The target is small ubiquitin-related modifier (SUMO).

Target sequence: MSEENKEVKPESEHINLKVMGQDNTEVHFKIKKSTQLKKLKQAYCDRQGVPLTSVRFLFDGQRINDDQTPKQLEMEDDDVIEVYQEQTGGS

Starting binder sequence: GEEEAAARFLAALVEAPVDDVQDLVFNFFKDYMESEEEFDAYWDAFIEAMRIVARVRDREERRRRLEEWLREWVRRFPELRRRRLAREAAQ

In silico complex, binder last:
């Protein structure tokens, strides 16, 4: 049977994303393409022990907003997300 | 049951580098990742375990918290699956 764009049932669309900090650390996360990237941002911040508001996440030079998904940004397996610190002002 | 498998998983998780936590949790619960609800639960479980491994430096306390964490999630994953299968059978 030929298939067309009638009803897509994505099977287990997990990708590995590499999150690169300013200190050259590389943290890997496995995430579904339909998952909001806020989850990845929170996971990274929990790992580092920093507030979510203290860092910014870029993909391919573009800021990643919380509501965006890997699917919307057309991320592929092993793509890199860069993390930059905001100016420090906390204790 | 497989109490020995759970004990081996717990021991590995207590000693794991933070970067290994997601893979360990994913592999232990992989049979429960057939739905979006189950993946979301897995993500929550992974994040909780990662926080414990990253932040609790005392090995005995880390083991205690991970043991409680494991007991909770070993109960929750089968319950989620049973609820899904019951819904599907009722269709």

Every structure and every effect on binding described here is predicted by computer, not measured.

## Step 1: W43E

The starting binder is the first baseline. Its W43, in helix 3, rests against target F29, I31 and K39. How does W43E affect binding strength?

Prediction: Binding strength falls sharply, and the baseline keeps W43.

The variant cannot be placed reliably on the target. A small, charged glutamate probably cannot cover the nonpolar surface that the tryptophan ring buries.

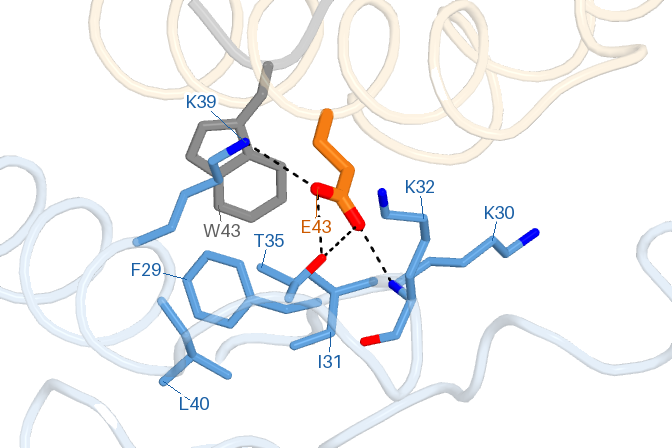
W43E is shown with target F29, I31, K39 and their neighbours, with the old side chain gray, the new one orange and target residues blue. Here and below, any dashes link polar atoms that lie close in one sampled model; only those that persist from model to model count as bonds in the text.

## Step 2: F46I

Binder F46, one turn further along helix 3, also touches target F29. Would F46I be worth keeping?

Prediction: No, binding declines steeply, so F46 stays.

No dependable bound arrangement emerges. Isoleucine is still hydrophobic, which suggests that meeting target F29 takes the reach or flat face of a ring.

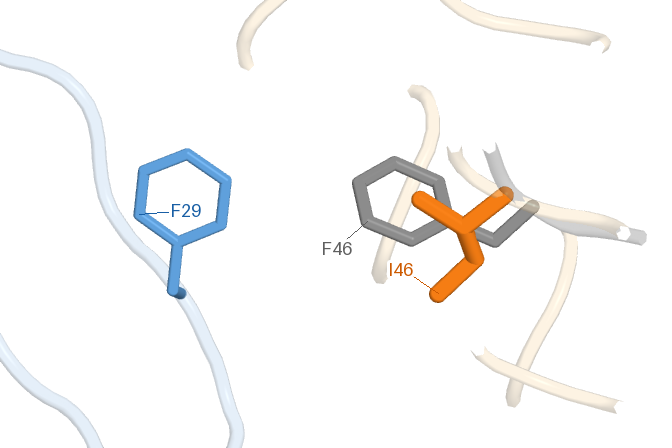
F46I is shown beside target F29.

## Step 3: M33L

Binder M33 lies in a loop and has no lasting contact with the target. Does M33L hurt binding?

Prediction: No, it helps, and M33L joins the baseline.

L33 makes no steady target contact either, but binder D44 gains a salt bridge to target K39. Leucine may subtly change how helix 3 sits, although nothing at position 33 itself explains the gain.

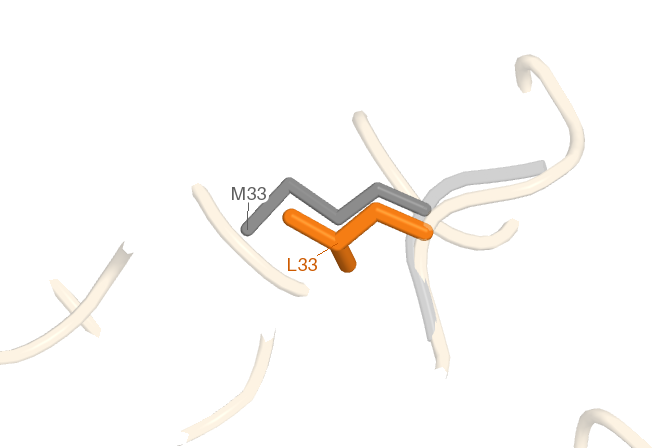
M33L is shown with the old binder laid onto the new pose and no target residue close enough to draw.

## Step 4: W43F

In this baseline, binder W43 lies against target F29, I31, T35 and K39. What does W43F do to the interaction?

Prediction: It loosens the interaction, and W43 is retained.

F43 touches only target K39 and A43, and binder D40 loses its salt bridge to target K39. The smaller ring seems unable to span the patch that tryptophan covers.

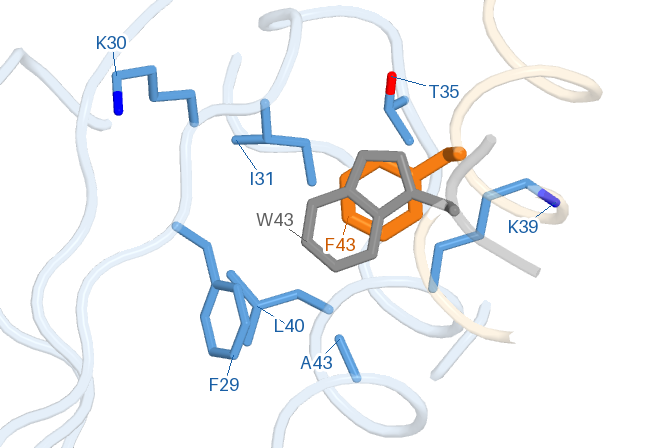
W43F is shown among target residues including F29, I31, T35, K39 and A43.

## Step 5: Q22I

Binder Q22, in helix 2, leans on target K30 and hydrogen bonds to its backbone. What affinity change is expected for Q22I?

Prediction: A large decrease, so the baseline stands.

The binder's position becomes uncertain. Isoleucine's side chain cannot form hydrogen bonds, so the substitution likely removes an anchor to the target's strand.

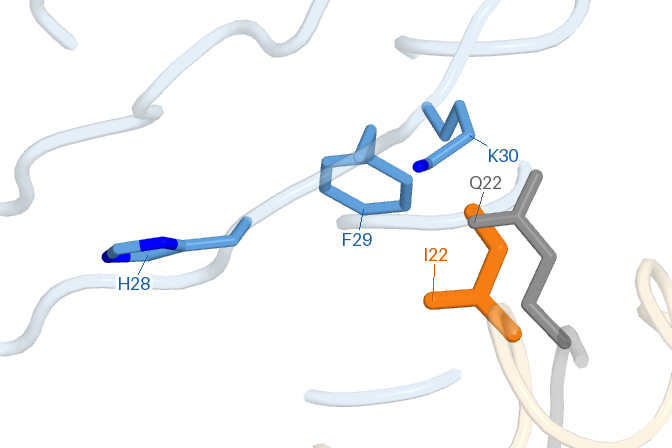
Q22I is shown alongside target H28, F29 and K30.

## Step 6: D44L

Binder D44, in helix 3, forms a salt bridge with target K39. What is the impact of D44L on binding strength?

Prediction: Binding strength drops greatly, and D44 remains.

L44 finds no steady partner. Binder W43 loses target I31, while gaining contact with target A43 and a hydrogen bond to the K39 backbone. Removing the charge pair may let the tryptophan slip from its preferred seat.

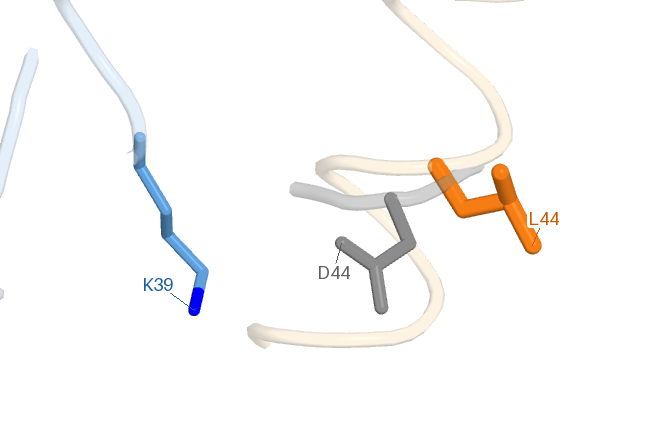
D44L is shown next to target K39.

## Step 7: F46Q and I47L

In helix 3, binder F46 touches target F29, while binder I47 meets Q42, A43 and D46 on the target's helix. Would F46Q and I47L be worth adopting together?

Prediction: No, binding declines severely, and neither is kept.

The complex has no well-defined arrangement. Losing the ring could be enough, given step 2, but leucine's different branching may also matter; the two effects cannot be separated.

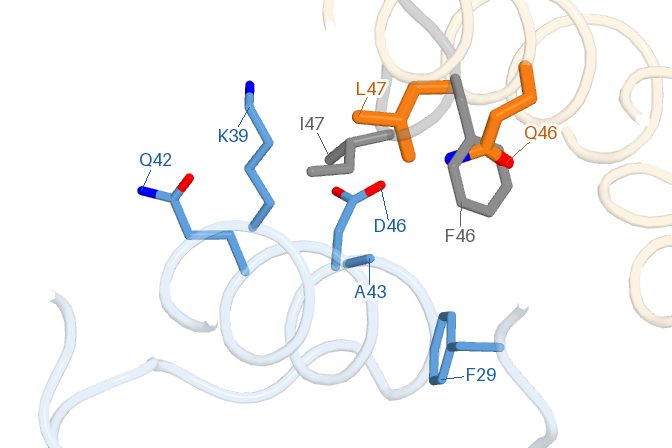
F46Q and I47L are shown with target F29, K39, Q42, A43 and D46.

## Step 8: D23G

Binder D23, in helix 2, makes a salt bridge to target K30. Does D23G hurt binding?

Prediction: Yes, it hurts binding, so D23 stays.

G23 has no stable contact with the target. The missing charge pair is the likely cost, and glycine's flexibility may also weaken the helix.

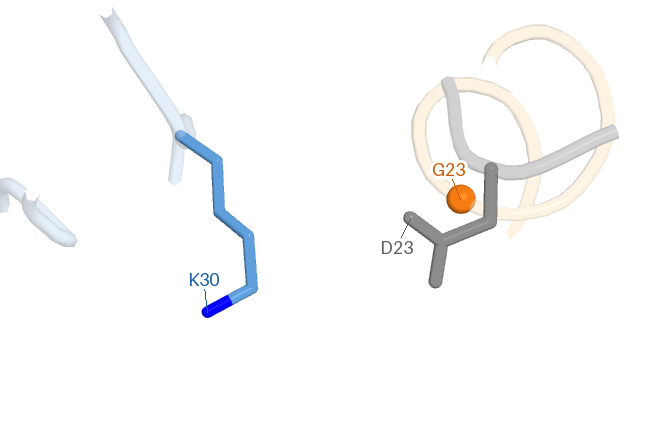
D23G is shown near target K30.

## Step 9: R55N

Binder R55, in helix 3, holds target D46 through a salt bridge and a hydrogen bond to its backbone. What does R55N do to the interaction?

Prediction: It loosens the interaction greatly, and the baseline is unchanged.

N55 only grazes target D46. Asparagine can donate a hydrogen bond, but it is probably too short to reach the target's backbone from here.

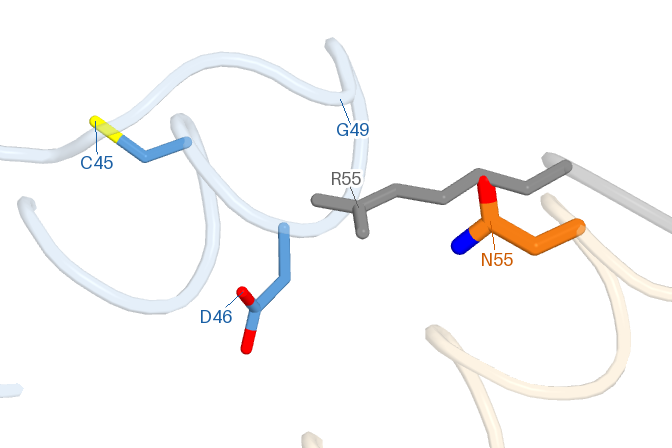
R55N is shown with target C45, D46 and G49.

## Step 10: D44Y

Binder D44 still pairs its negative charge with target K39. What is the expected affinity change for D44Y?

Prediction: A large decrease, and D44 is kept.

Y44 makes no lasting target contact, and binder W43 again loses target I31. Leucine and tyrosine give the same pattern, suggesting that the salt bridge helps position the neighbouring tryptophan and that bulk cannot replace it.

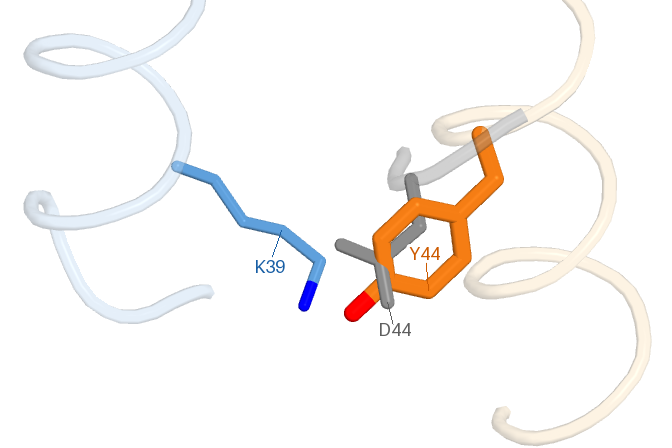
D44Y is shown beside target K39.

## Step 11: M50G

Binder M50, in helix 3, nestles against target A43 and R47. How does M50G change binding strength?

Prediction: Binding strength decreases sharply, so the substitution is set aside.

G50 keeps neither contact. Removing the side chain probably leaves a gap against the target's helix, and glycine may make the binder's own helix less stable.

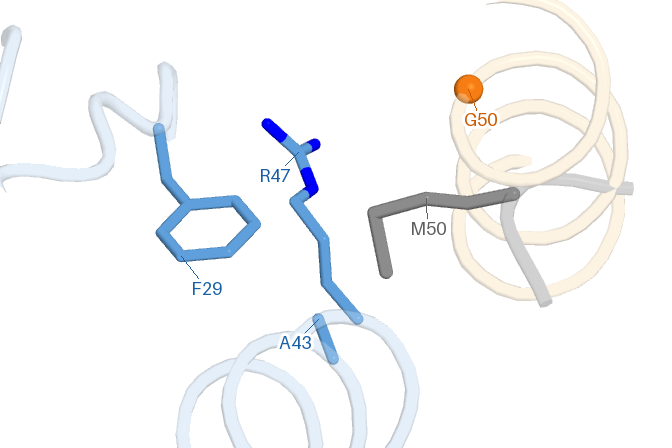
M50G is shown with target F29, A43 and R47.

## Step 12: R55Q

Binder R55 engages both the charged side chain and the backbone of target D46. Would R55Q be worth keeping?

Prediction: Yes, binding improves, and R55Q enters the baseline alongside M33L.

Q55 gives up the salt bridge but keeps the hydrogen bond to the backbone of target D46. Glutamine is one carbon longer than the asparagine of step 9, so reaching the backbone appears to matter more than carrying a charge. The contacts do not show why it surpasses arginine.

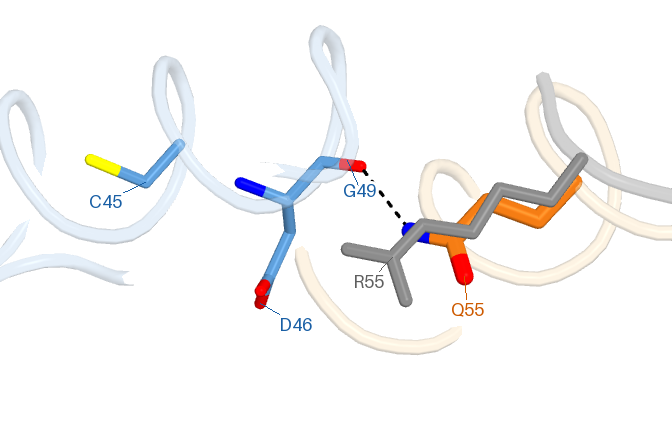
R55Q is shown near target C45, D46 and G49.

## Step 13: M50Q

Binder M50 continues to touch target A43 and R47. Does M50Q hurt binding?

Prediction: Yes, it weakens binding, and the baseline stands.

Q50 stays against target R47 and forms a hydrogen bond to the backbone of target A43. That bond may not repay the cost of taking a polar amide out of water and placing it where a nonpolar side chain sits.

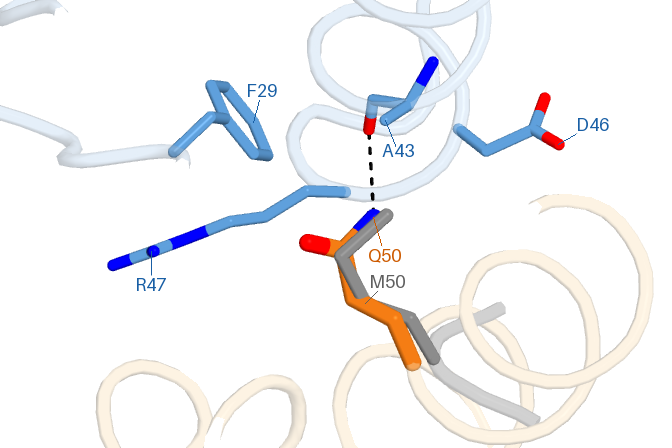
M50Q is shown among target F29, A43, D46 and R47.

## Step 14: M50V

Binder M50 meets target A43 and R47 with a long, flexible side chain. What does M50V do to the interaction?

Prediction: It tightens the interaction, and M50V is carried forward.

V50 touches only target R47, while binder I47 gains contact with target K39. Taken with the glycine and glutamine variants, this suggests that the position suits a nonpolar side chain, and that a compact one may let its neighbours settle more closely.

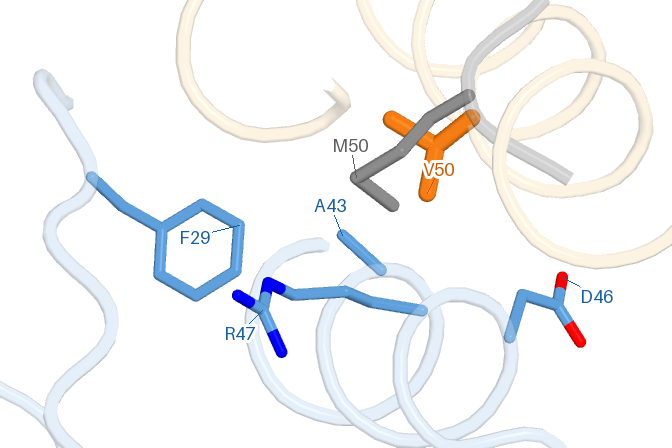
M50V is shown with target F29, A43, D46 and R47.

## Step 15: F26R

Binder F26, in helix 2, only brushes target H14. What affinity change is expected for F26R?

Prediction: A large decrease, so F26 remains.

The variant has no reliable placement, which the loss of so slight a contact does not explain. The ring may support the binder's own fold, or arginine may be repelled by nearby target K30.

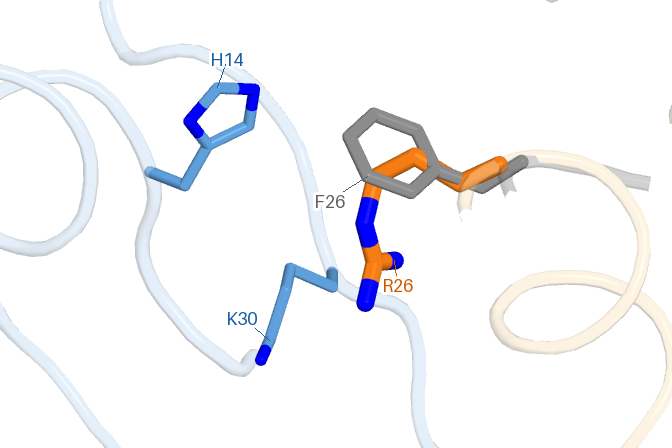
F26R is shown near target H14 and K30.

## Step 16: I47Y

Binder I47 now sits against K39, Q42 and A43 of the target's helix. What impact does I47Y have on binding strength?

Prediction: Binding strength falls steeply, and the baseline retains I47.

No clear binding arrangement is found. Tyrosine's long, rigid ring is probably too bulky for the space between the two helices.

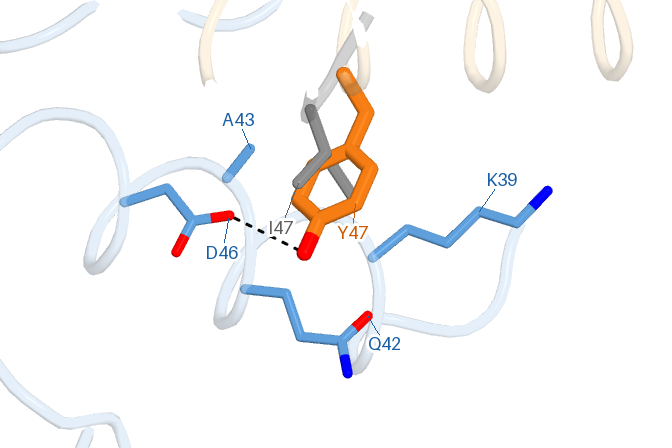
I47Y is shown beside target K39, Q42, A43 and D46.

## Step 17: V18P and F39Y

Binder V18, in helix 2, touches target R47, and binder F39, in helix 3, touches target H14 and K32. Would V18P and F39Y be worth adopting together?

Prediction: Yes, binding improves, and both join the baseline.

P18 keeps the contact with target R47. Y39 lies against target H14, K32 and T35, and hydrogen bonds to H14 and the K32 backbone. Elsewhere, binder I47 gains target D46, binder W43 loses target T35, and binder Q55 moves its hydrogen bond from the backbone of target D46 to that of R47. Tyrosine's hydroxyl is a plausible contributor, but proline may also help by restricting the backbone, and neither substitution is tested alone.

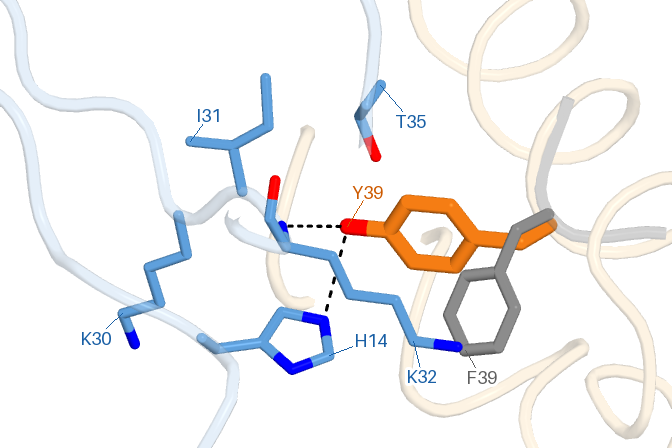
F39Y is shown with target H14, K30, I31, K32 and T35.

## The resulting design

The best design in the series carries V18P, M33L, F39Y, M50V and R55Q. It is predicted to bind far better than the starting binder, with a confidently modelled interface.

Final binder sequence: GEEEAAARFLAALVEAPPDDVQDLVFNFFKDYLESEEEYDAYWDAFIEAVRIVAQVRDREERRRRLEEWLREWVRRFPELRRRRLAREAAQ

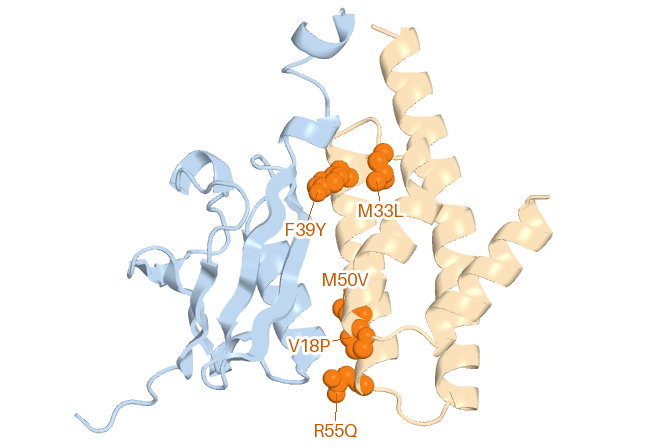
The whole final complex is shown with the target pale blue, the binder pale orange and the side chains that differ from the start as orange spheres.

## What this target wants

The predictions favor a hydrophobic centre on binder helix 3, with closely specified shapes. They prefer tryptophan at 43 against target F29, I31, K39 and L40, phenylalanine at 46 against target F29, isoleucine at 47 against the target's helix, and compact valine at 50 against target R47.

Around that centre, they favor acidic residues at binder positions 23 and 44, facing target K30 and K39. Binder D19 and D40 form similar salt bridges but are not varied. Glutamines at binder positions 22 and 55 have the reach to hydrogen bond to the target's backbone. Binder Y39 is favored in combination with P18, and binder F26 and L33 are preferred despite little or no direct contact.

The predictions argue against polar residues in the centre, smaller replacements for the rings at binder positions 43 and 46, a bulky ring at 47 and arginine at 26. They also disfavor glycine at helical contact positions, removing the acids that meet the target's lysines, and side chains too short or too nonpolar to bond to its backbone.